# Mutational analysis of a minibinder against a Halarcobacter STAS domain-containing protein

The target was a STAS domain-containing protein from Halarcobacter.

Target sequence: MKSNYLISNNIAIFTLNPEDKHLDDMGVKILQTAKKEFVHSTIFDLALFDVISSEDIAFIEKLVQILKLHNIEVIVCNFNVYSASILFHFVENISFKTELNVQKAMDAIKSNKKK

Starting binder sequence: PREVFEDFHRYLERLARYAKPPYRGEFRRKVRRLRELLERGASDEELLEAALEVLNLMADMGPQAREMIRRVREAEAQ

In silico complex, binder last:
């Protein structure tokens, strides 16, 4: 697994590597990490993706789905601005929350926990 | 990139025609926000943020968002 993570304020921030798309067990590895670190909120940082393809979106959706089934919140962030054309695909298929960057995602998670 | 956001905004305006309570007001407000940013010549980052807010709302809307997409698709097929 080439993706890495760090823990901040009880949130696991995964910097996803697009090369991990071919790993059948990526969802299990992410889930195991979240459980090991005792987090219930995660951020998927897409800074390493240049242009986001439909295959990239499917990969991310699969990971999000696995975490959601285990009651772990996911926010996705750092969409490359040159990928704005993919927005039409997102509107038809998006099943996850997004924010501009990691800090905005952190703020959104903090706001939800107050409620 | 500005042209992409203008095209996306036009698509969102078509979707807004089919928005229903309880989401209609919030959806239209977020789409209007994107229009306002486009009119002011806002940065690509500001435009992307506003677009993502609409996508986040659509994720919350669930089946209603899918119905809105279906209705727009049907209208365009005419």
């Amino acid at each position: 697994m080439k993706s890495n993570y760090l823990i901040s304020n009880n949130i696991a921030i995964f910097t996803l590597n697009p090369e991990d798309k071919h790993l059948d067990d990526m969802g299990v590895k992410i889930l195991q990490t979240a459980k090991k670190e005792f987090v219930h909120s995660t951020i998927f940082d897409l800074a390493l993706f240049d242009v986001i393809s439909s295959e990239d979106i499917a990969f991310i959706e699969k990971l999000v789905q696995i975490l959601k089934l285990h009651n772990i919140e996911v926010i996705v962030c750092n969409f490359n601005v040159y990928s704005a054309s993919i927005l039409f695909h997102f509107v038809e298929n998006i099943s996850f929350k997004t924010e501009l960057n990691v800090q905005k995602a952190m703020d959104a998670i903090k706001s939800n926990k107050k409620k | 990139p500005r042209e992409v956001f203008e095209d996306f905004h036009r698509y969102l305006e078509r979707l807004a025609r089919y928005a229903k309570p309880p989401y209609r007001g919030e959806f239209r407000r977020k789409v209007r926000r994107l229009r306002e940013l486009l009119e002011r010549g806002a940065s690509d980052e500001e435009l992307l943020e506003a677009a993502l807010e609409v996508l986040n709302l659509m994720a919350d809307m669930g089946p209603q968002a899918r119905e809105m997409i279906r209705r727009v698709r049907e209208a365009e097929a005419q």

All structures and binding effects were computed with a model rather than measured.

## p.Ala51Val

The p.Ala51Val mutation, in helix 3 of the binder, was computed to be neutral and was not retained. Ala51 had rested against target Leu87, whereas valine made no consistent contact with the target. The larger, branched side chain therefore did not extend the nonpolar contact at this position.

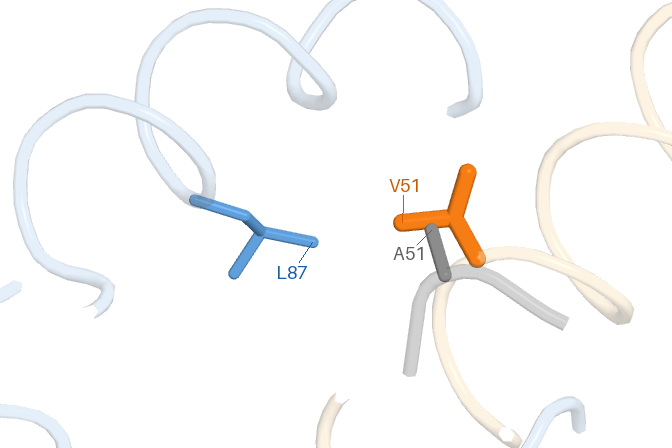
Close-up of p.Ala51Val, with the old side chain in gray, the new one in orange and target Leu87 in blue. Here and below, any dashes link polar atoms that lie close in one sampled model; the description keeps to bonds found in a majority of the models.

## p.Ile69Pro

In helix 4, p.Ile69Pro was expected to make little difference, and the baseline was unchanged. Proline lay against target Glu92 as isoleucine had, although binder Phe5 lost its contact with target Ala84. Proline often disrupts helices, but no clear penalty appeared here.

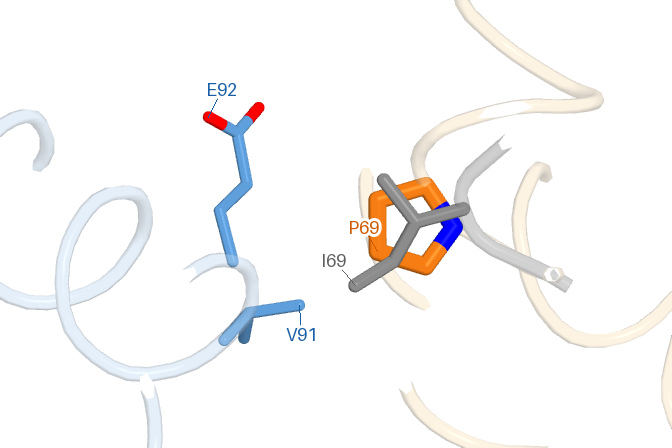
The p.Ile69Pro site with target Val91 and Glu92.

## p.Leu55Ile

The helix 3 mutant p.Leu55Ile was computed to be favorable and became the baseline. Leucine had contacted target Phe90 and Val91; isoleucine kept Val91 and exchanged Phe90 for Leu87 and Phe88. Binder Val4, Phe5 and Ala51 also gained contact with target Phe88, while binder Phe5 and Phe8 lost target Leu87, and Phe8 lost target Val91. Isoleucine is the same size as leucine but branches closer to the backbone, so the benefit probably came from a better fit to this hydrophobic patch.

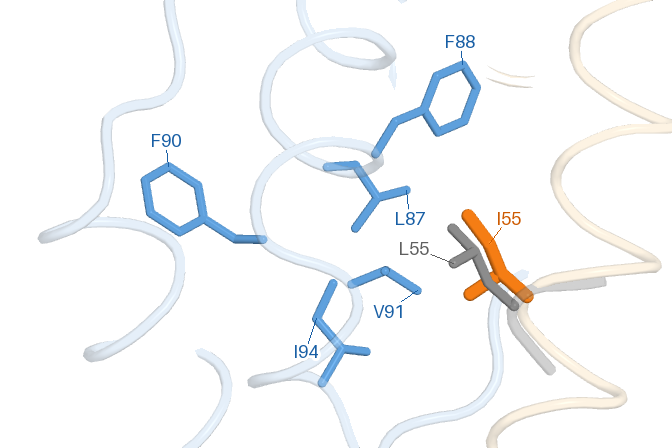
The p.Leu55Ile site with target Leu87, Phe88, Phe90, Val91 and Ile94.

## p.Val4Met

Introducing p.Val4Met into helix 1 had no appreciable computed effect, so valine stayed. Methionine preserved the contacts with target Ser85 and Phe88 and also reached Ala84. The longer side chain touched more of the target without a predicted gain in binding on this baseline.

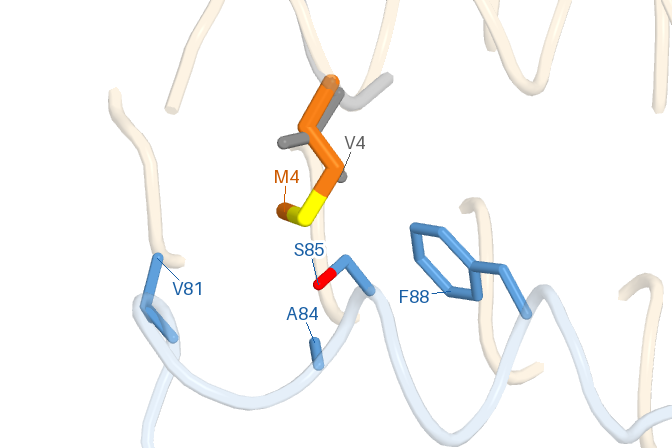
View of p.Val4Met with target Val81, Ala84, Ser85 and Phe88.

## p.Leu48Tyr

The p.Leu48Tyr mutation in helix 3 was expected to hurt binding and was discarded. Leu48 had made a hydrophobic contact with target Leu100, and the tyrosine mutant could not be placed reliably on the target. A rigid ring with a polar hydroxyl may have been a poor match for a site occupied by leucine.

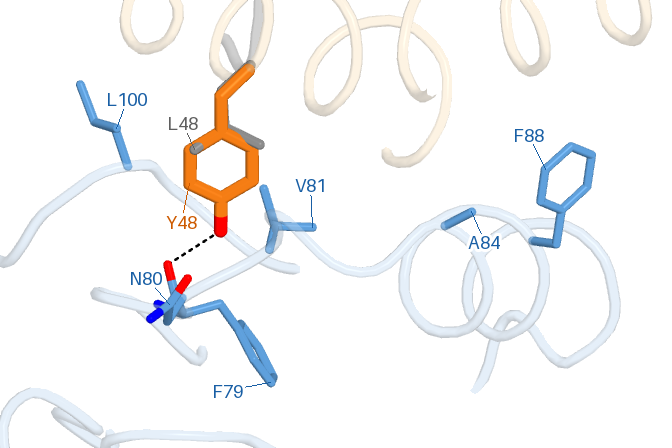
The p.Leu48Tyr site with target Phe79, Asn80, Val81, Ala84, Phe88 and Leu100.

## p.Phe5Met

In helix 1, p.Phe5Met was computed to be unfavorable and was not carried forward. Phenylalanine had contacted target Val81 and Phe88, whereas methionine met Leu87 and the binder shifted position. Binder Phe8 gained target Leu87 and Val91, and binder Tyr11 gained target Phe88. However, binder Val4 separated from target Ser85 and Phe88, and binder Asp44 from target Val81. The aromatic ring may have held helix 1 in a way that flexible methionine could not.

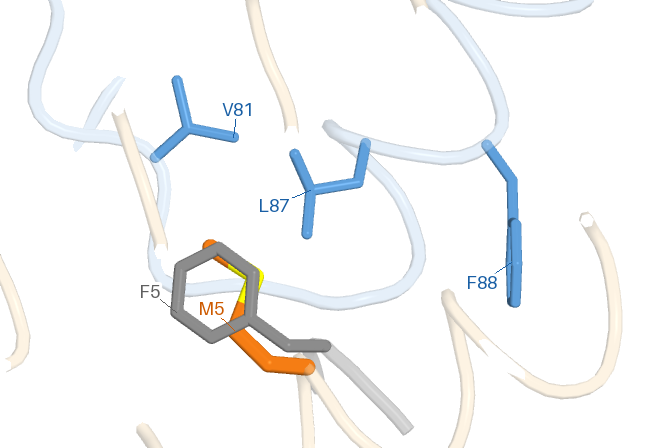
Close-up of p.Phe5Met with target Val81, Leu87 and Phe88.

## p.Arg73Leu

For p.Arg73Leu, in helix 4, the computed effect was unfavorable, and arginine was kept. Arg73 had formed a salt bridge with target Glu92, which uncharged leucine did not replace with any lasting contact. Binder Asp44 also lost target Val81, and binder Ala59 lost target Lys97. Removal of the charge pair was the most likely cause.

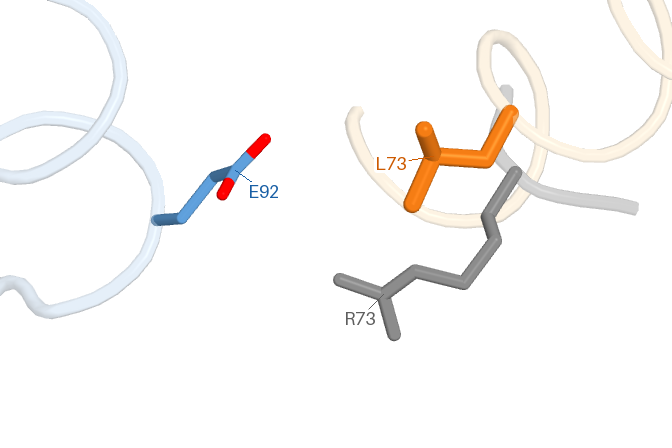
View of p.Arg73Leu with target Glu92.

## p.Leu52Ala

The helix 3 mutation p.Leu52Ala was computed to be strongly unfavorable and was rejected. Leu52 had only grazed target Leu87, Thr98, Glu99 and Leu100, yet with alanine the binding mode became uncertain. Such light contacts did not explain the size of the effect. Leucine may have filled space at the interface or supported the binder's own fold.

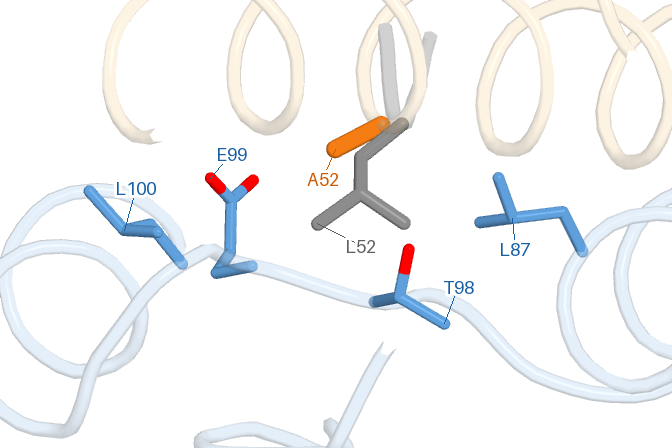
The p.Leu52Ala site with target Leu87, Thr98, Glu99 and Leu100.

## p.Glu49Gln

Also in helix 3, p.Glu49Gln was expected neither to help nor to hurt, and it was not adopted. Glutamate had formed a salt bridge with target Lys104, while the similarly sized but uncharged glutamine only brushed target Leu100 and Lys104. This charge pair appeared more dispensable than the one made by binder Arg73.

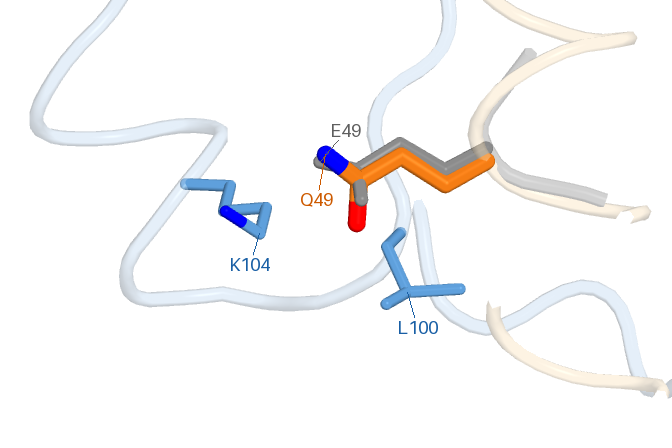
Close-up of p.Glu49Gln with target Leu100 and Lys104.

## p.Pro1Ile

At the binder's N-terminus, p.Pro1Ile was expected to hurt, and proline remained. Proline had lightly touched target Val81, and isoleucine made similarly faint contact with Val81 and Tyr82. Elsewhere, target Phe88 lost binder Val4, Phe5 and Ala51 and gained binder Tyr11, while binder Phe8 returned to target Leu87 and Val91. This undid much of the rearrangement seen with p.Leu55Ile, although its part in the outcome was uncertain.

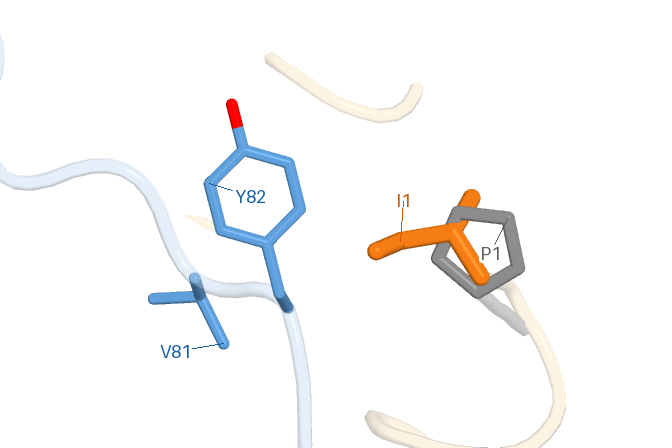
The p.Pro1Ile site with target Val81 and Tyr82.

## p.Ala59Val

The p.Ala59Val mutation in helix 3 was computed to be strongly favorable and joined p.Leu55Ile in the baseline. Alanine had contacted target Lys97, whereas valine lay against Ser95 in the same target loop. Binder Leu52 came into firmer contact with target Glu99, although binder Asn56 lost a hydrogen bond and packing with target Thr98. Valine's added methyl groups may have filled space along the loop, but the contacts only partly explained so large a gain.

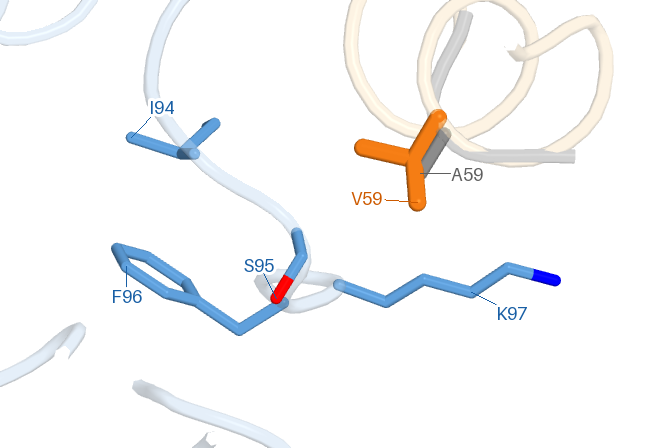
View of p.Ala59Val with target Ile94, Ser95, Phe96 and Lys97.

## p.Arg66Lys

With p.Arg66Lys in helix 4, predicted binding was essentially unchanged, and the baseline kept arginine. Arg66 had lain against target Glu92, which lysine approached only marginally. The shared positive charge may have made the two interchangeable near this acidic residue.

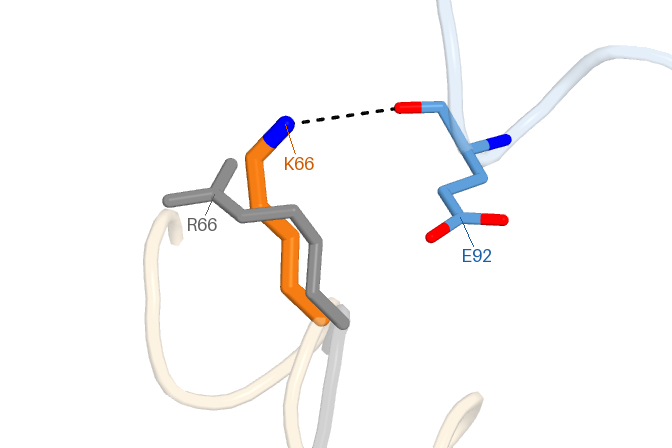
Close-up of p.Arg66Lys with target Glu92.

## p.Pro1Ile in the presence of Val59

Repeated on the baseline containing Val59, the N-terminal mutation p.Pro1Ile was again computed to be unfavorable and was dropped. Proline now sat against target Val81, while isoleucine found no regular partner. Isoleucine failed to make firm contact on either baseline, suggesting that the compact, rigid proline ring suited this edge of the interface better.

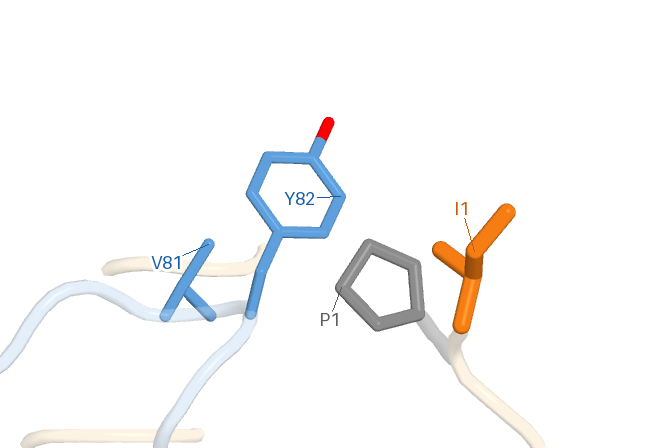
View of p.Pro1Ile with target Val81 and Tyr82.

## p.Ile55Ala

Shortening a helix 3 side chain through p.Ile55Ala was expected to hurt, so isoleucine was retained. Alanine did not maintain the contacts with target Leu87, Phe88 and Val91, and binder Val4 and Phe5 also lost target Phe88. A methyl group was probably too small to cover the hydrophobic patch.

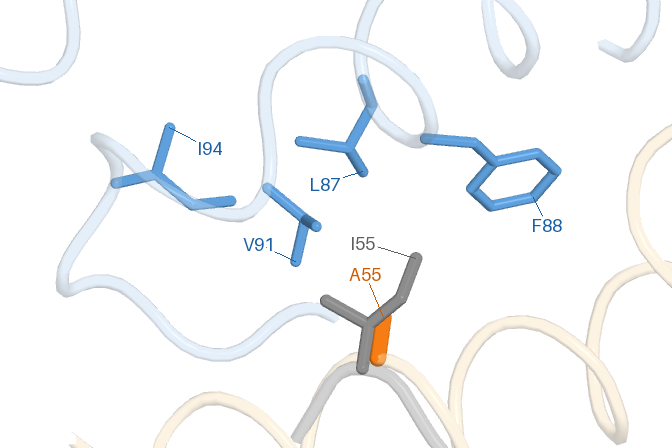
The p.Ile55Ala site with target Leu87, Phe88, Val91 and Ile94.

## p.Ile55Trp

At the same position, p.Ile55Trp was computed to be highly unfavorable and was discarded. Tryptophan kept the contacts with target Leu87, Phe88 and Val91, reached Ile94 and formed a hydrogen bond to the backbone of Phe96. These added contacts did not account for the outcome, though the bulky indole may have crowded the interface. Taken together, the variants at position 55 suggested a site sensitive to both size and shape.

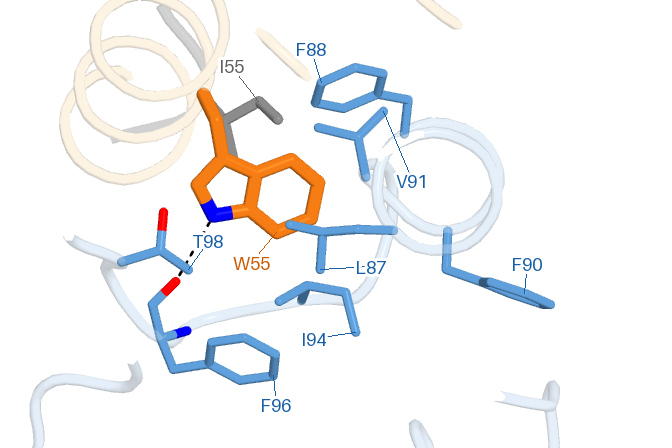
Close-up of p.Ile55Trp with target Leu87, Phe88, Phe90, Val91, Ile94, Phe96 and Thr98.

## p.Tyr11Gly

The helix 1 mutation p.Tyr11Gly was expected to help and was added to the baseline. Tyrosine had no persistent target contact in the preceding baseline, and glycine only skimmed target Phe88. However, binder Leu12 and Leu15 gained contact with that ring as binder Val4 and Phe5 left it, and Val4 moved from target Ser85 to Tyr82. Glycine usually destabilizes helices, so the benefit was probably indirect, with removal of the large side chain letting helix 1 settle differently on the target.

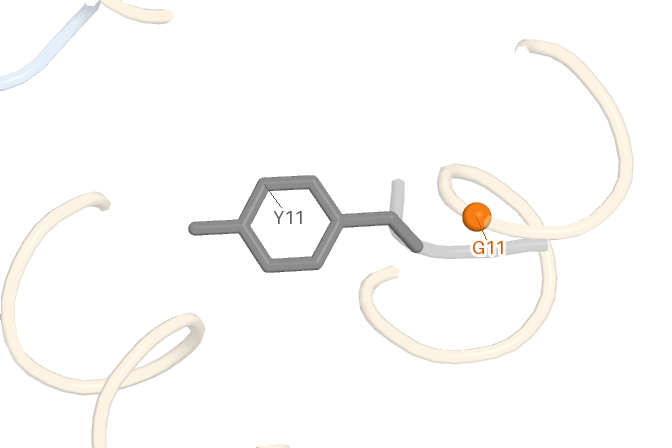
The p.Tyr11Gly site, with no target residue near enough to be drawn.

## p.Val4Met in the presence of Gly11 and Val59

On this baseline, p.Val4Met in helix 1 was computed to be favorable and was retained. Valine had contacted only target Tyr82, whereas methionine spanned Val81, Tyr82, Ala84 and Ser85. Binder Arg66 also gained a salt bridge with target Glu92. The same mutation had been neutral when binder Val4 faced target Ser85 and Phe88, so its value probably depended on the intervening rearrangement of helix 1 contacts.

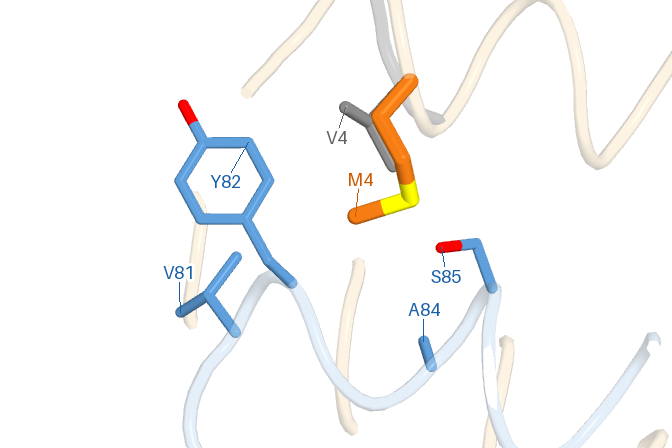
Close-up of p.Val4Met with target Val81, Tyr82, Ala84 and Ser85.

## Final design and interface preferences

The best design combined p.Val4Met, p.Tyr11Gly, p.Leu55Ile and p.Ala59Val. It was computed to be far more favorable than the starting binder, and its interface was predicted with confidence.

Final binder sequence: PREMFEDFHRGLERLARYAKPPYRGEFRRKVRRLRELLERGASDEELLEAALEVINLMVDMGPQAREMIRRVREAEAQ

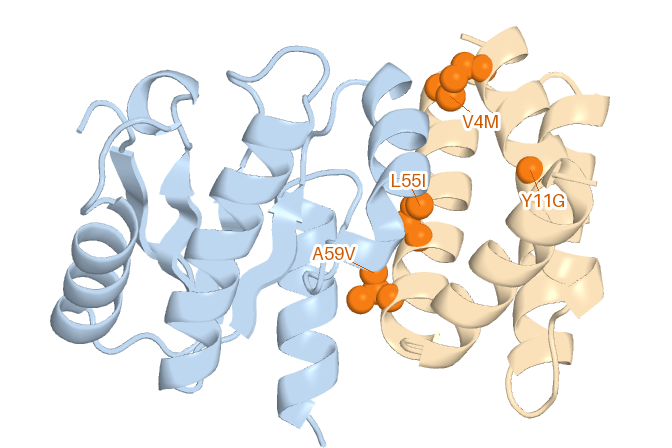
The whole final complex, with the target in pale blue, the binder in pale orange and side chains that differ from the start as orange spheres.

The predictions favored closely fitted nonpolar side chains over the target's helical surface from Val81 to Val91. Binder Pro1, Met4 and Phe5 gathered around target Val81, while binder Phe8, Leu12, Leu15, Ile55 and Met58 surrounded target Phe88. Isoleucine was preferred at position 55, phenylalanine at 5 and proline at 1. Glycine was preferred to tyrosine at 11, and methionine helped at 4 only on the baseline containing Gly11 and Val59.

Along the target loop from Ile94 to Leu100, the predictions favored leucine at binder positions 48 and 52 and the small, branched valine at 59. Binder Asn56 was hydrogen-bonded to target Thr98 in the final complex, although it was never mutated. Near target Glu92, positive charge was favored, with arginine at binder position 73; arginine and lysine performed alike at 66 when compared. The salt bridge from binder Glu49 to target Lys104 appeared optional.

The changes to avoid, according to the predictions, were alanine at binder positions 52 and 55, large aromatic rings at 48 and 55, methionine at 5, isoleucine at 1 and leucine at 73. Of these, p.Leu52Ala and p.Ile55Trp were expected to hurt most.